Student: How does a binder grip a site where greasy methionine and leucine side chains lie among lysine and arginine charges? The target is a putative quinol monooxygenase from Marinicaulis sp., and the binder is an 87-residue minibinder.

Target sequence: MFNVLNRITCVAGERERVASIIAESAKALPGCRLYAVSLDRQDENAIWVYEVWASEQHHAESLKLDSIQQAMMAARDSITGAERIFAADSFSMTGDNF

Starting design: MSLEEAVERIAREVMEEYRRSGGNPKEAGLAFAELAAEEEPDADIEALLAGLDFAEEAEEDPEKFEEIARRYLREFLEKQRRKRARQ

Folding the sequences together gives this model.
Amino acid sequence: MFNVLNRITCVAGERERVASIIAESAKALPGCRLYAVSLDRQDENAIWVYEVWASEQHHAESLKLDSIQQAMMAARDSITGAERIFAADSFSMTGDNF
Amino acid sequence: MSLEEAVERIAREVMEEYRRSGGNPKEAGLAFAELAAEEEPDADIEALLAGLDFAEEAEEDPEKFEEIARRYLREFLEKQRRKRARQ
């Protein structure tokens, strides 16, 4: 499976709103196996988004989805930066219920 | 490919999509994002953000549409090249 970790930075005080927009946009994404939105414990303006996809193609196509584009438009003014931390191929996956 | 060559190639394709869509700034912004992300795959989210910013400014000043596109592309690509130079 295809994995990405992104770091999104936000305008001061906007992090929770941006995180909510991102999390809502991720419902029912074709080929998405995991979509984890996390709040950085050291930088109060940073969000981590960890994603697992059935394929790299499913991830690439996700950026063209209306739900993702509408979310980015709604959050744009509150985002100060975005960075790809890594892209990786799954070796194994073990977990409880999500 | 040089910075300027990439800027010119992508700007040309963005202008073609703008014309093809009947002068739709949002469609041009999406084409910007797709083409910029193809050039810099690790910066796909930044490419989408830049495309949204481009579309907003270009809609406000359509007479400078191509000039605005080139400026946003150059800024985006320069930033990504600086990031790689630090690694």
């Amino acid at each position: 499976m295809f994995n990405v970790l992104n770091r999104i930075t936000c305008v001061a005080g906007e992090r929770e709103r941006v995180a909510s927009i991102i999390a809502e946009s991720a419902k029912a994404l074709p080929g998405c196996r995991l979509y984890a939105v996390s709040l950085d414990r050291q930088d109060e303006n940073a969000i981590w988004v960890y994603e697992v996809w059935a394929s790299e193609q499913h991830h690439a196509e996700s950026l063209k989805l209306d739900s993702i584009q509408q979310a980015m438009m709604a959050a744009r003014d509150s985002i100060t930066g975005a960075e790809r931390i890594f892209a990786a191929d799954s070796f194994s996956m073990t977990g409880d219920n999500f | 490919m040089s910075l300027e060559e990439a800027v010119e190639r992508i700007a040309r394709e963005v202008m073609e999509e703008y014309r093809r869509s009947g002068g739709n700034p949002k469609e041009a912004g999406l084409a910007f994002a797709e083409l910029a992300a193809e050039e810099e795959p690790d910066a796909d989210i930044e490419a989408l953000l830049a495309g949204l910013d481009f579309a907003e400014e270009a809609e406000e000043d359509p007479e400078k549409f191509e000039e605005i596109a080139r400026r946003y592309l150059r800024e985006f690509l320069e930033k990504q090249r600086r990031k790689r130079a630090r690694q």

Tutor: It has to suit both chemistries. Binder helix 3 lays Ile45 on the target's strands, and Leu48, Leu49 and Leu52 around target Met72. Binder Glu34, Asp44 and Asp53 pair with target Lys64, Arg84 and Arg76, respectively. All structures and binding effects here are computed, not measured.

Student: Would I regret ordering P41D, D44W and L52Y together?

Tutor: Probably; predicted binding gets far worse. Trp44 gives up the salt bridge to target Arg84 for a hydrogen bond to target Asn6, and Tyr52 bonds to the backbone of target Leu63. The binder shifts, perhaps to accommodate two large rings on helix 3.

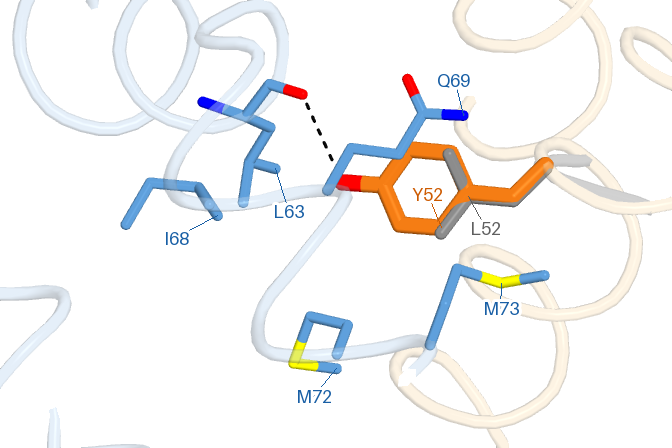
L52Y near target Leu63, Gln69, Met72 and Met73, with the old binder laid onto the new pose (old side chain gray, new orange, target blue). Each close-up shows one of several predicted models, with close polar atoms joined by dashes; the text follows the consensus of the predictions, so the two can differ.

Student: How would you classify I45A, E46H, D53N and K83M?

Tutor: As greatly decreased binding, by prediction. Ala45 cannot fill isoleucine's place against target Asn6, Ile8 and Ala82, and His46 only grazes that alanine. Asn53 reduces the salt bridge with target Arg76 to a hydrogen bond, while position 83 stays off the target. Lost packing and lost charge may both matter.

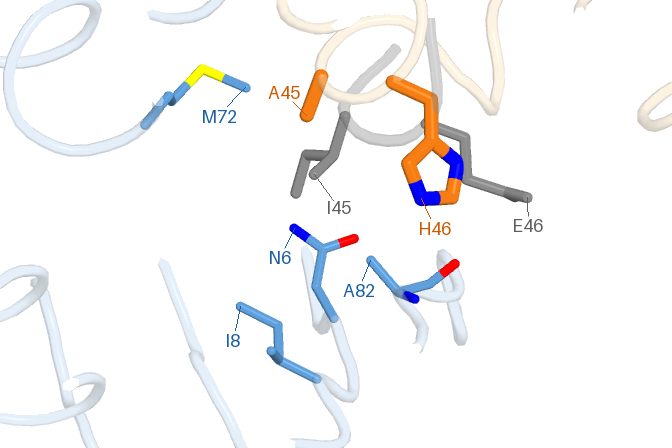
I45A and E46H near target Asn6, Ile8, Met72 and Ala82.

Student: If I drop the candidate with D42E and I45L, do I miss a better binder?

Tutor: No, it is expected to bind about the same, so the starting design stays. Leu45 keeps isoleucine's partners and adds target Met72, while Glu42, in the loop, eases off target Arg84. A hydrophobic side chain of equal size seems acceptable at 45.

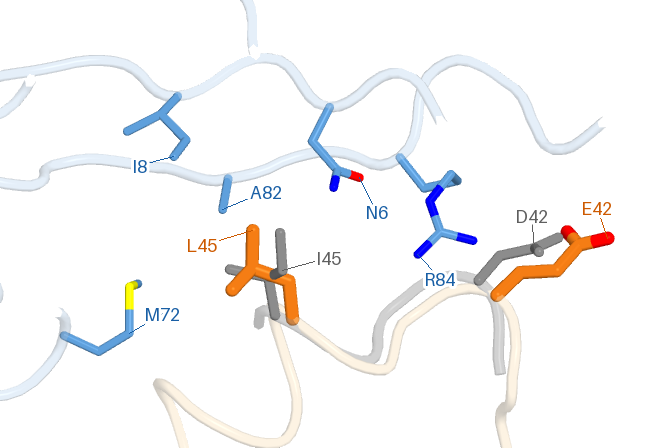
I45L and D42E near target Asn6, Ile8, Met72, Ala82 and Arg84.

Student: Would L49Q with D53P make a stronger or weaker binder?

Tutor: Weaker, as modelled. Leu49 rests on target Met72, Arg76 and Ile79, whereas glutamine keeps only the methionine. Pro53 forfeits the salt bridge to target Arg76 and, lacking a backbone NH, may unsettle helix 3.

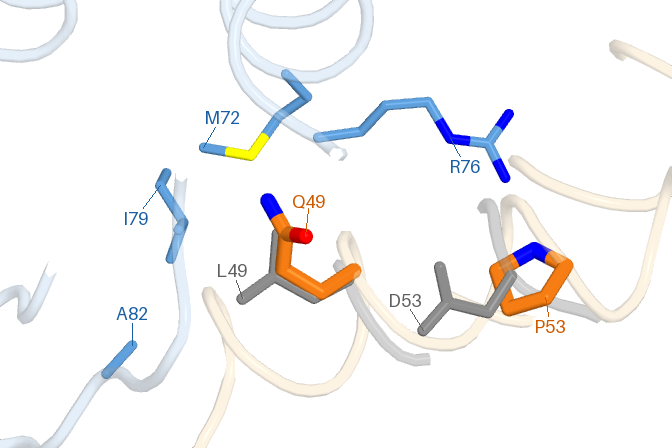
L49Q and D53P near target Met72, Arg76 and Ile79.

Student: What's the likely effect of D42Q, I45Y and D53Y?

Tutor: A large predicted loss. Tyr45 leaves target Ile8 and Ala82 for target Leu63 and Glu51. Tyr53 trades its salt bridge for hydrogen bonds to target Arg76 and Asp77, and Gln42 makes a backbone bond with target Arg84. The new bonds apparently cannot repay the original fit and charge pairing.

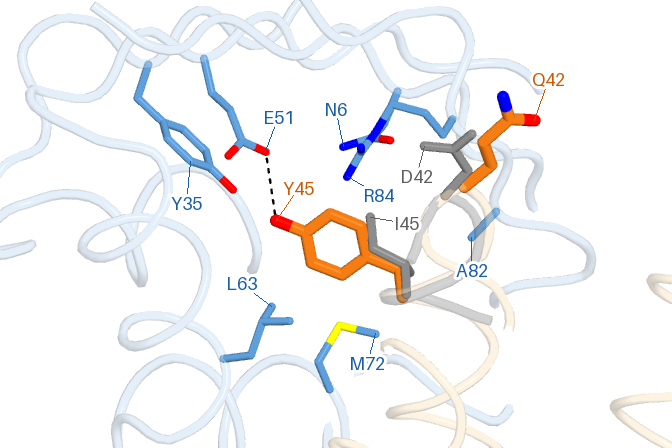
I45Y and D42Q near target Asn6, Glu51, Leu63 and Arg84.

Student: Does D44S with A55V represent an improvement?

Tutor: Yes, a predicted improvement, and it becomes the working design. Ser44 still touches target Leu63 and holds target Arg84 by a hydrogen bond instead of a salt bridge. Binder Leu48 moves from target Met72 to Leu63, and Val55 has no lasting contact. These contacts don't clearly explain the gain.

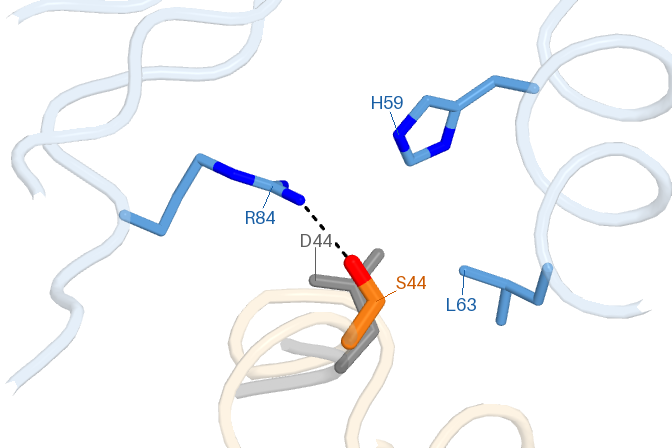
D44S near target His59, Leu63 and Arg84.

Student: Is A33L with E46D and L52V an order I'd regret?

Tutor: No, computed binding improves, and all three carry forward. On helix 2, Leu33 reaches target Leu63 and Lys64, which alanine does not, plausibly burying more nonpolar surface. Val52 keeps target Met73 and Arg76 but releases Met72, which binder Leu48 regains. Asp46 mostly withdraws from target Ala82. No single change can claim the credit.

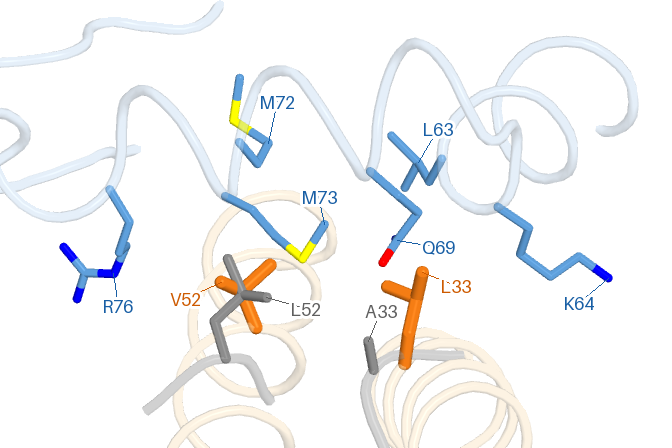
L52V and A33L near target Leu63, Lys64, Met73 and Arg76.

Student: With K26V and I45V, is binding increased, decreased or unchanged?

Tutor: Decreased, in the prediction. Lys26 has little contact to lose, but Ile45 sits against target Asn6, Ile8, Ala82 and Glu83. Valine, one carbon smaller, only brushes that surface, making it the likelier cause.

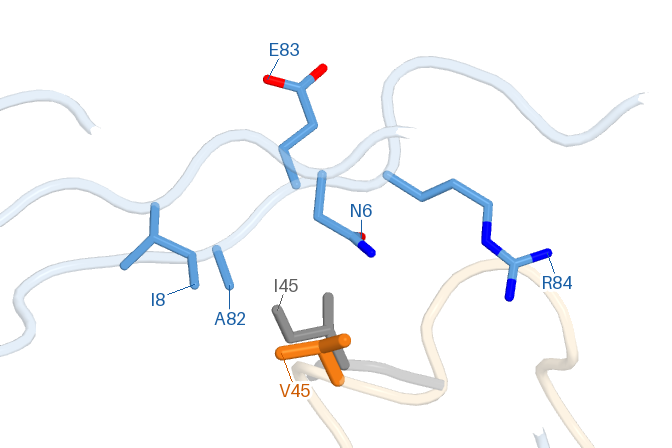
I45V near target Asn6, Ile8, Ala82 and Glu83.

Student: Would skipping D42E, L49D and K83R mean missing a better binder?

Tutor: No, drop it; predicted binding falls sharply. No reliable bound arrangement emerges, so the new contacts are unknown. In the working design, Asp42 pairs with target Arg84 and Leu49 leans on target Arg76. A carboxylate at 49 may be costly to bury beside the nearby hydrophobic residues.

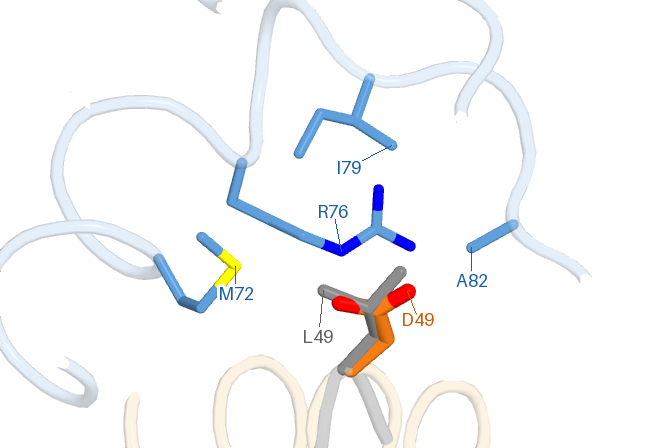
L49D laid onto the earlier design's pose, near target Met72, Arg76 and Ile79.

Student: Stronger or weaker with K26R, L33A, D46E and V52L?

Tutor: Weaker, by prediction. Three of these restore starting residues. Arg26 gains a salt bridge to target Asp66, and Glu46 and Leu52 regain target Ala82 and Met72. However, Ala33 loses target Leu63 and Lys64, and binder Ile45 loses much of its strand packing, which seems to count for more.

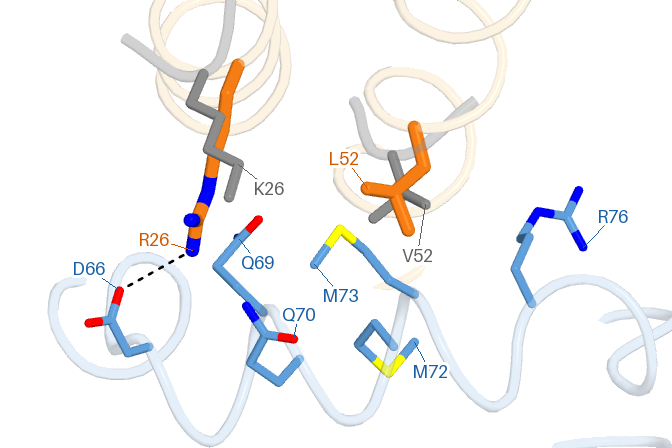
V52L and K26R near target Asp66, Met72, Met73 and Arg76.

Student: What should I expect from E34D and D61M?

Tutor: No real change in predicted binding, so neither is adopted here. The shorter Asp34 still forms the salt bridge to target Lys64, and binder position 61, in a loop, makes no lasting contact either way.

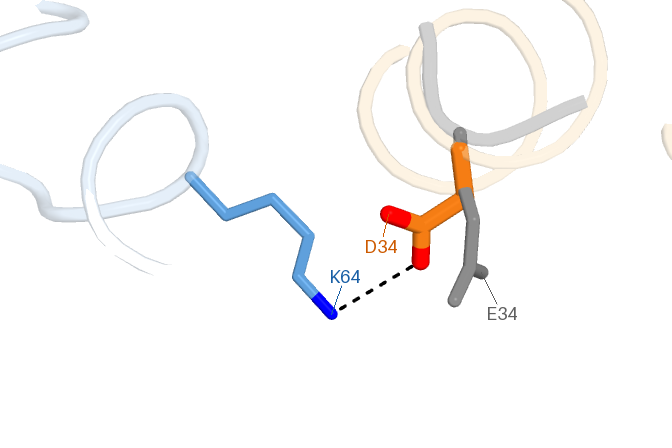
E34D beside target Lys64.

Student: Do L30A, P41I and L48Q improve binding?

Tutor: No, they give a large predicted regression. Ala30 loses target Gln69. With Ile41, the loop loses both its backbone hydrogen bond and Asp42's salt bridge to target Arg84. Gln48 touches target Leu63 and Met72, but its polar amide probably suits them poorly.

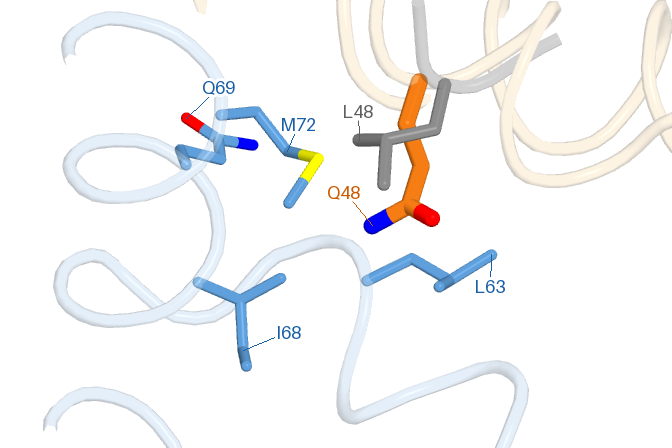
L48Q near target Leu63, Ile68, Gln69 and Met72.

Student: Would I regret ordering D42K, D46L, L48V and L49F?

Tutor: Probably; modelled binding is far worse. Lys42 puts a positive charge near target Arg84, leaving a backbone bond in place of the salt bridge, and binder Ser44 loses that arginine too. Leu46 adds little. Val48 and Phe49 each touch more target residues than before, yet helix 2 loses contacts, so broader packing need not mean a better fit.

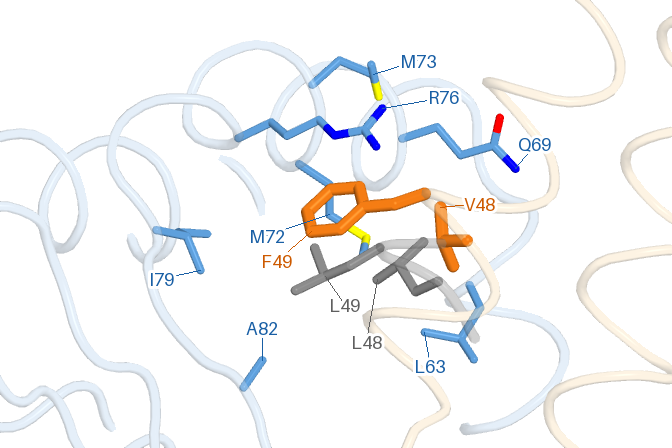
L49F and L48V near target Leu63, Met72, Met73 and Arg76.

Student: Classify L33K, D46T and V52Q for me.

Tutor: Predicted binding is greatly decreased. Lys33 exchanges packing on target Leu63 and Lys64 for a hydrogen bond to target Gln69, and binder Ile45 slips off target Asn6 and Ile8. Thr46 and Gln52 keep their predecessors' neighbours. Positions 33 and 52 may prefer nonpolar side chains.

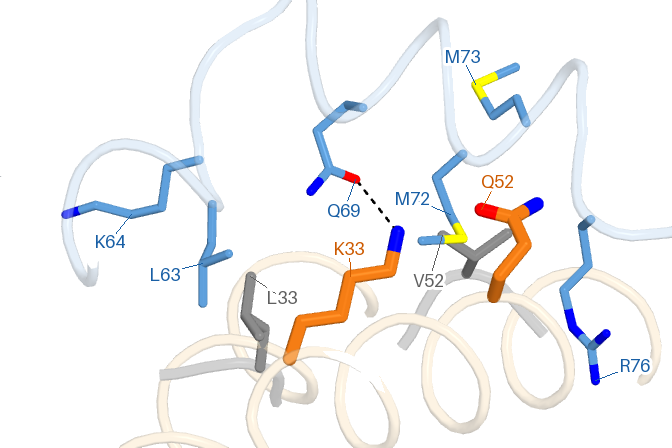
V52Q and L33K near target Leu63, Lys64, Gln69, Met73 and Arg76.

Student: Suppose I drop the candidate with E34D, E56L, Y72R and K83R. Do I miss a better binder?

Tutor: Yes, keep it; it is predicted to bind better and becomes the working design. Glu56 sits near target Asp77, a like charge, whereas Leu56 lies against target Arg76. Binder Val55 now reaches target Met73. Asp34 keeps its salt bridge, and the helix 4 arginines make little or no contact. Trading repulsion for packing is a plausible cause, though E56L is not isolated.

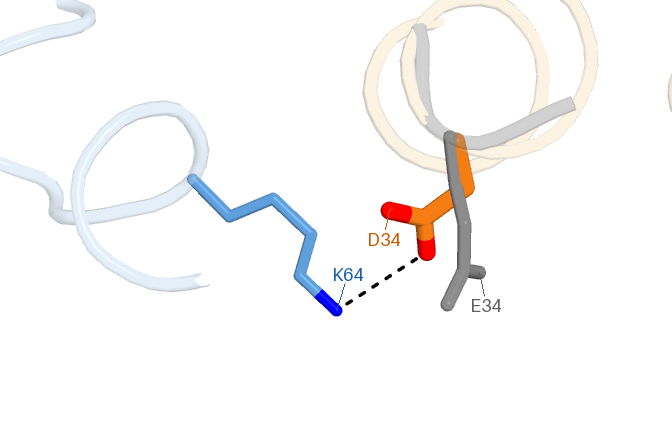
E34D with target Lys64.

Student: Would you call L33G, D42E and L49T stronger or weaker?

Tutor: Far weaker by prediction, with no trustworthy placement on the target. Glycine removes the side chain that meets target Leu63, and both glycine and threonine favor helices less than leucine does. Without new contacts to inspect, that explanation is tentative.

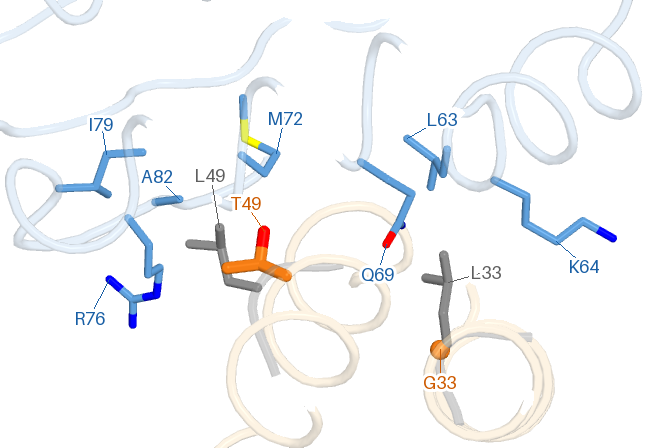
L49T and L33G laid onto the earlier design's pose, near target Leu63, Lys64, Met72 and Arg76.

Student: What's the likely effect of I45L with V55A?

Tutor: A predicted loss. Leu45 gains target Ile8 but gives up target Glu83 and Arg84, and Ala55 no longer reaches target Met73. I45L looks tolerable alongside D42E, which points toward V55A, but the surrounding design differs now.

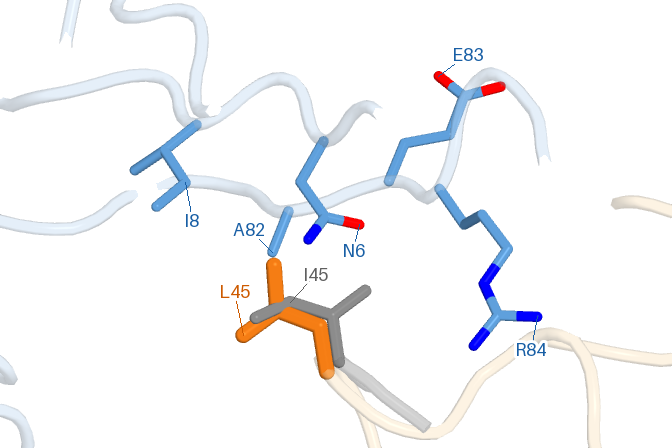
I45L near target Asn6, Ile8, Ala82, Glu83 and Arg84.

Student: Is E39A with V52I an improvement?

Tutor: No; computed binding is neither better nor worse, and the working design stays. Ile52 meets the same target Met72, Met73 and Arg76 as valine, so its extra carbon seems to add little. Binder position 39 stays clear of the target.

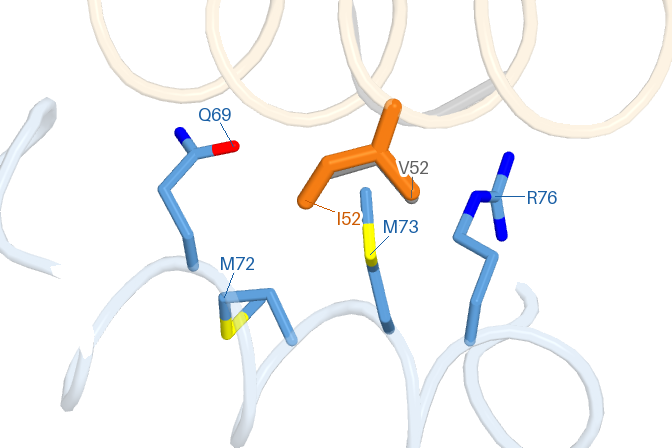
V52I near target Met72, Met73 and Arg76.

Student: Is S44Y with L49W something I'd regret ordering?

Tutor: Probably; predicted binding is far worse, and no dependable complex emerges. Ser44 hydrogen-bonds to target Arg84, while Leu49 only skims target Met72, Arg76, Ile79 and Ala82. Large rings may not fit in those places, though no contacts confirm it.

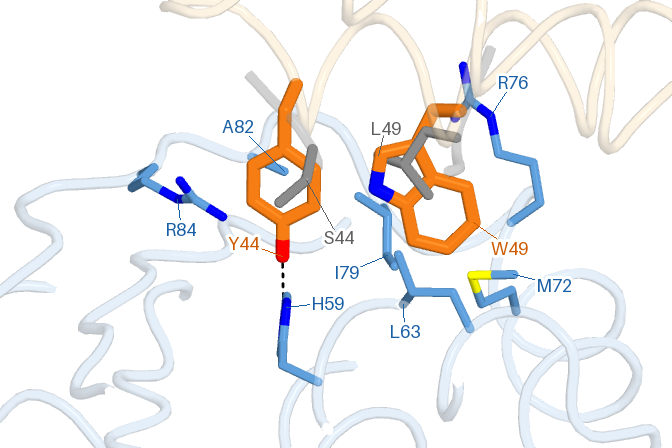
L49W and S44Y laid onto the earlier design's pose, near target Leu63, Met72, Arg76 and Arg84.

Student: Which design comes out best overall?

Tutor: The one carrying A33L, E34D, D44S, E46D, L52V, A55V, E56L, Y72R and K83R. It is predicted to bind far better than the start, with a confidently modelled interface.

Final design: MSLEEAVERIAREVMEEYRRSGGNPKEAGLAFLDLAAEEEPDASIDALLAGVDFVLEAEEDPEKFEEIARRRLREFLEKQRRRRARQ

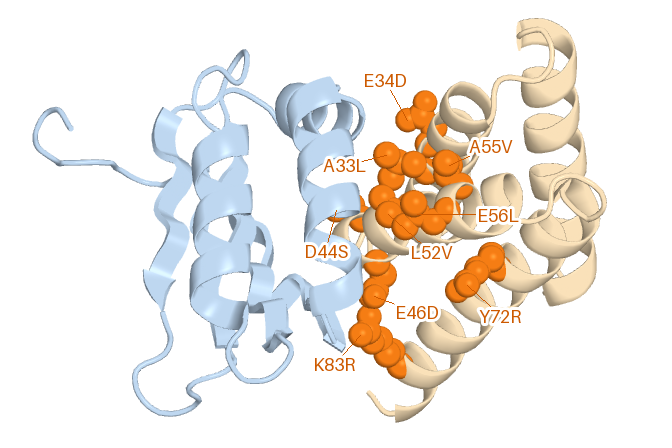
The final complex, with the target pale blue, the binder pale orange and side chains that differ from the start as orange spheres.

Student: So what does this target want from a binder?

Tutor: The predictions favor an aliphatic core with polar anchors around it. On helix 3, that means isoleucine at 45 against target Asn6 and Ala82 to Arg84, and leucines at 48 and 49. Valine or isoleucine at 52, valine at 55 and leucine at 56 together cover target Met72, Met73 and Arg76. On helix 2, leucines at 30 and 33 cover target Leu63, Lys64 and Gln69. Acids at 34, 42 and 53 meet target Lys64, Arg84 and Arg76, respectively, and a small serine at 44 also bonds to target Arg84.

The predictions disfavor candidates that put aromatic rings on helix 3's binding face, shrink 30, 33 or 45, or make 33, 48, 49 or 52 polar. They also argue against removing the acid at 42 or 53, or leaving one at 56 beside target Asp77. Because the changes come in groups, each of these preferences is an inference.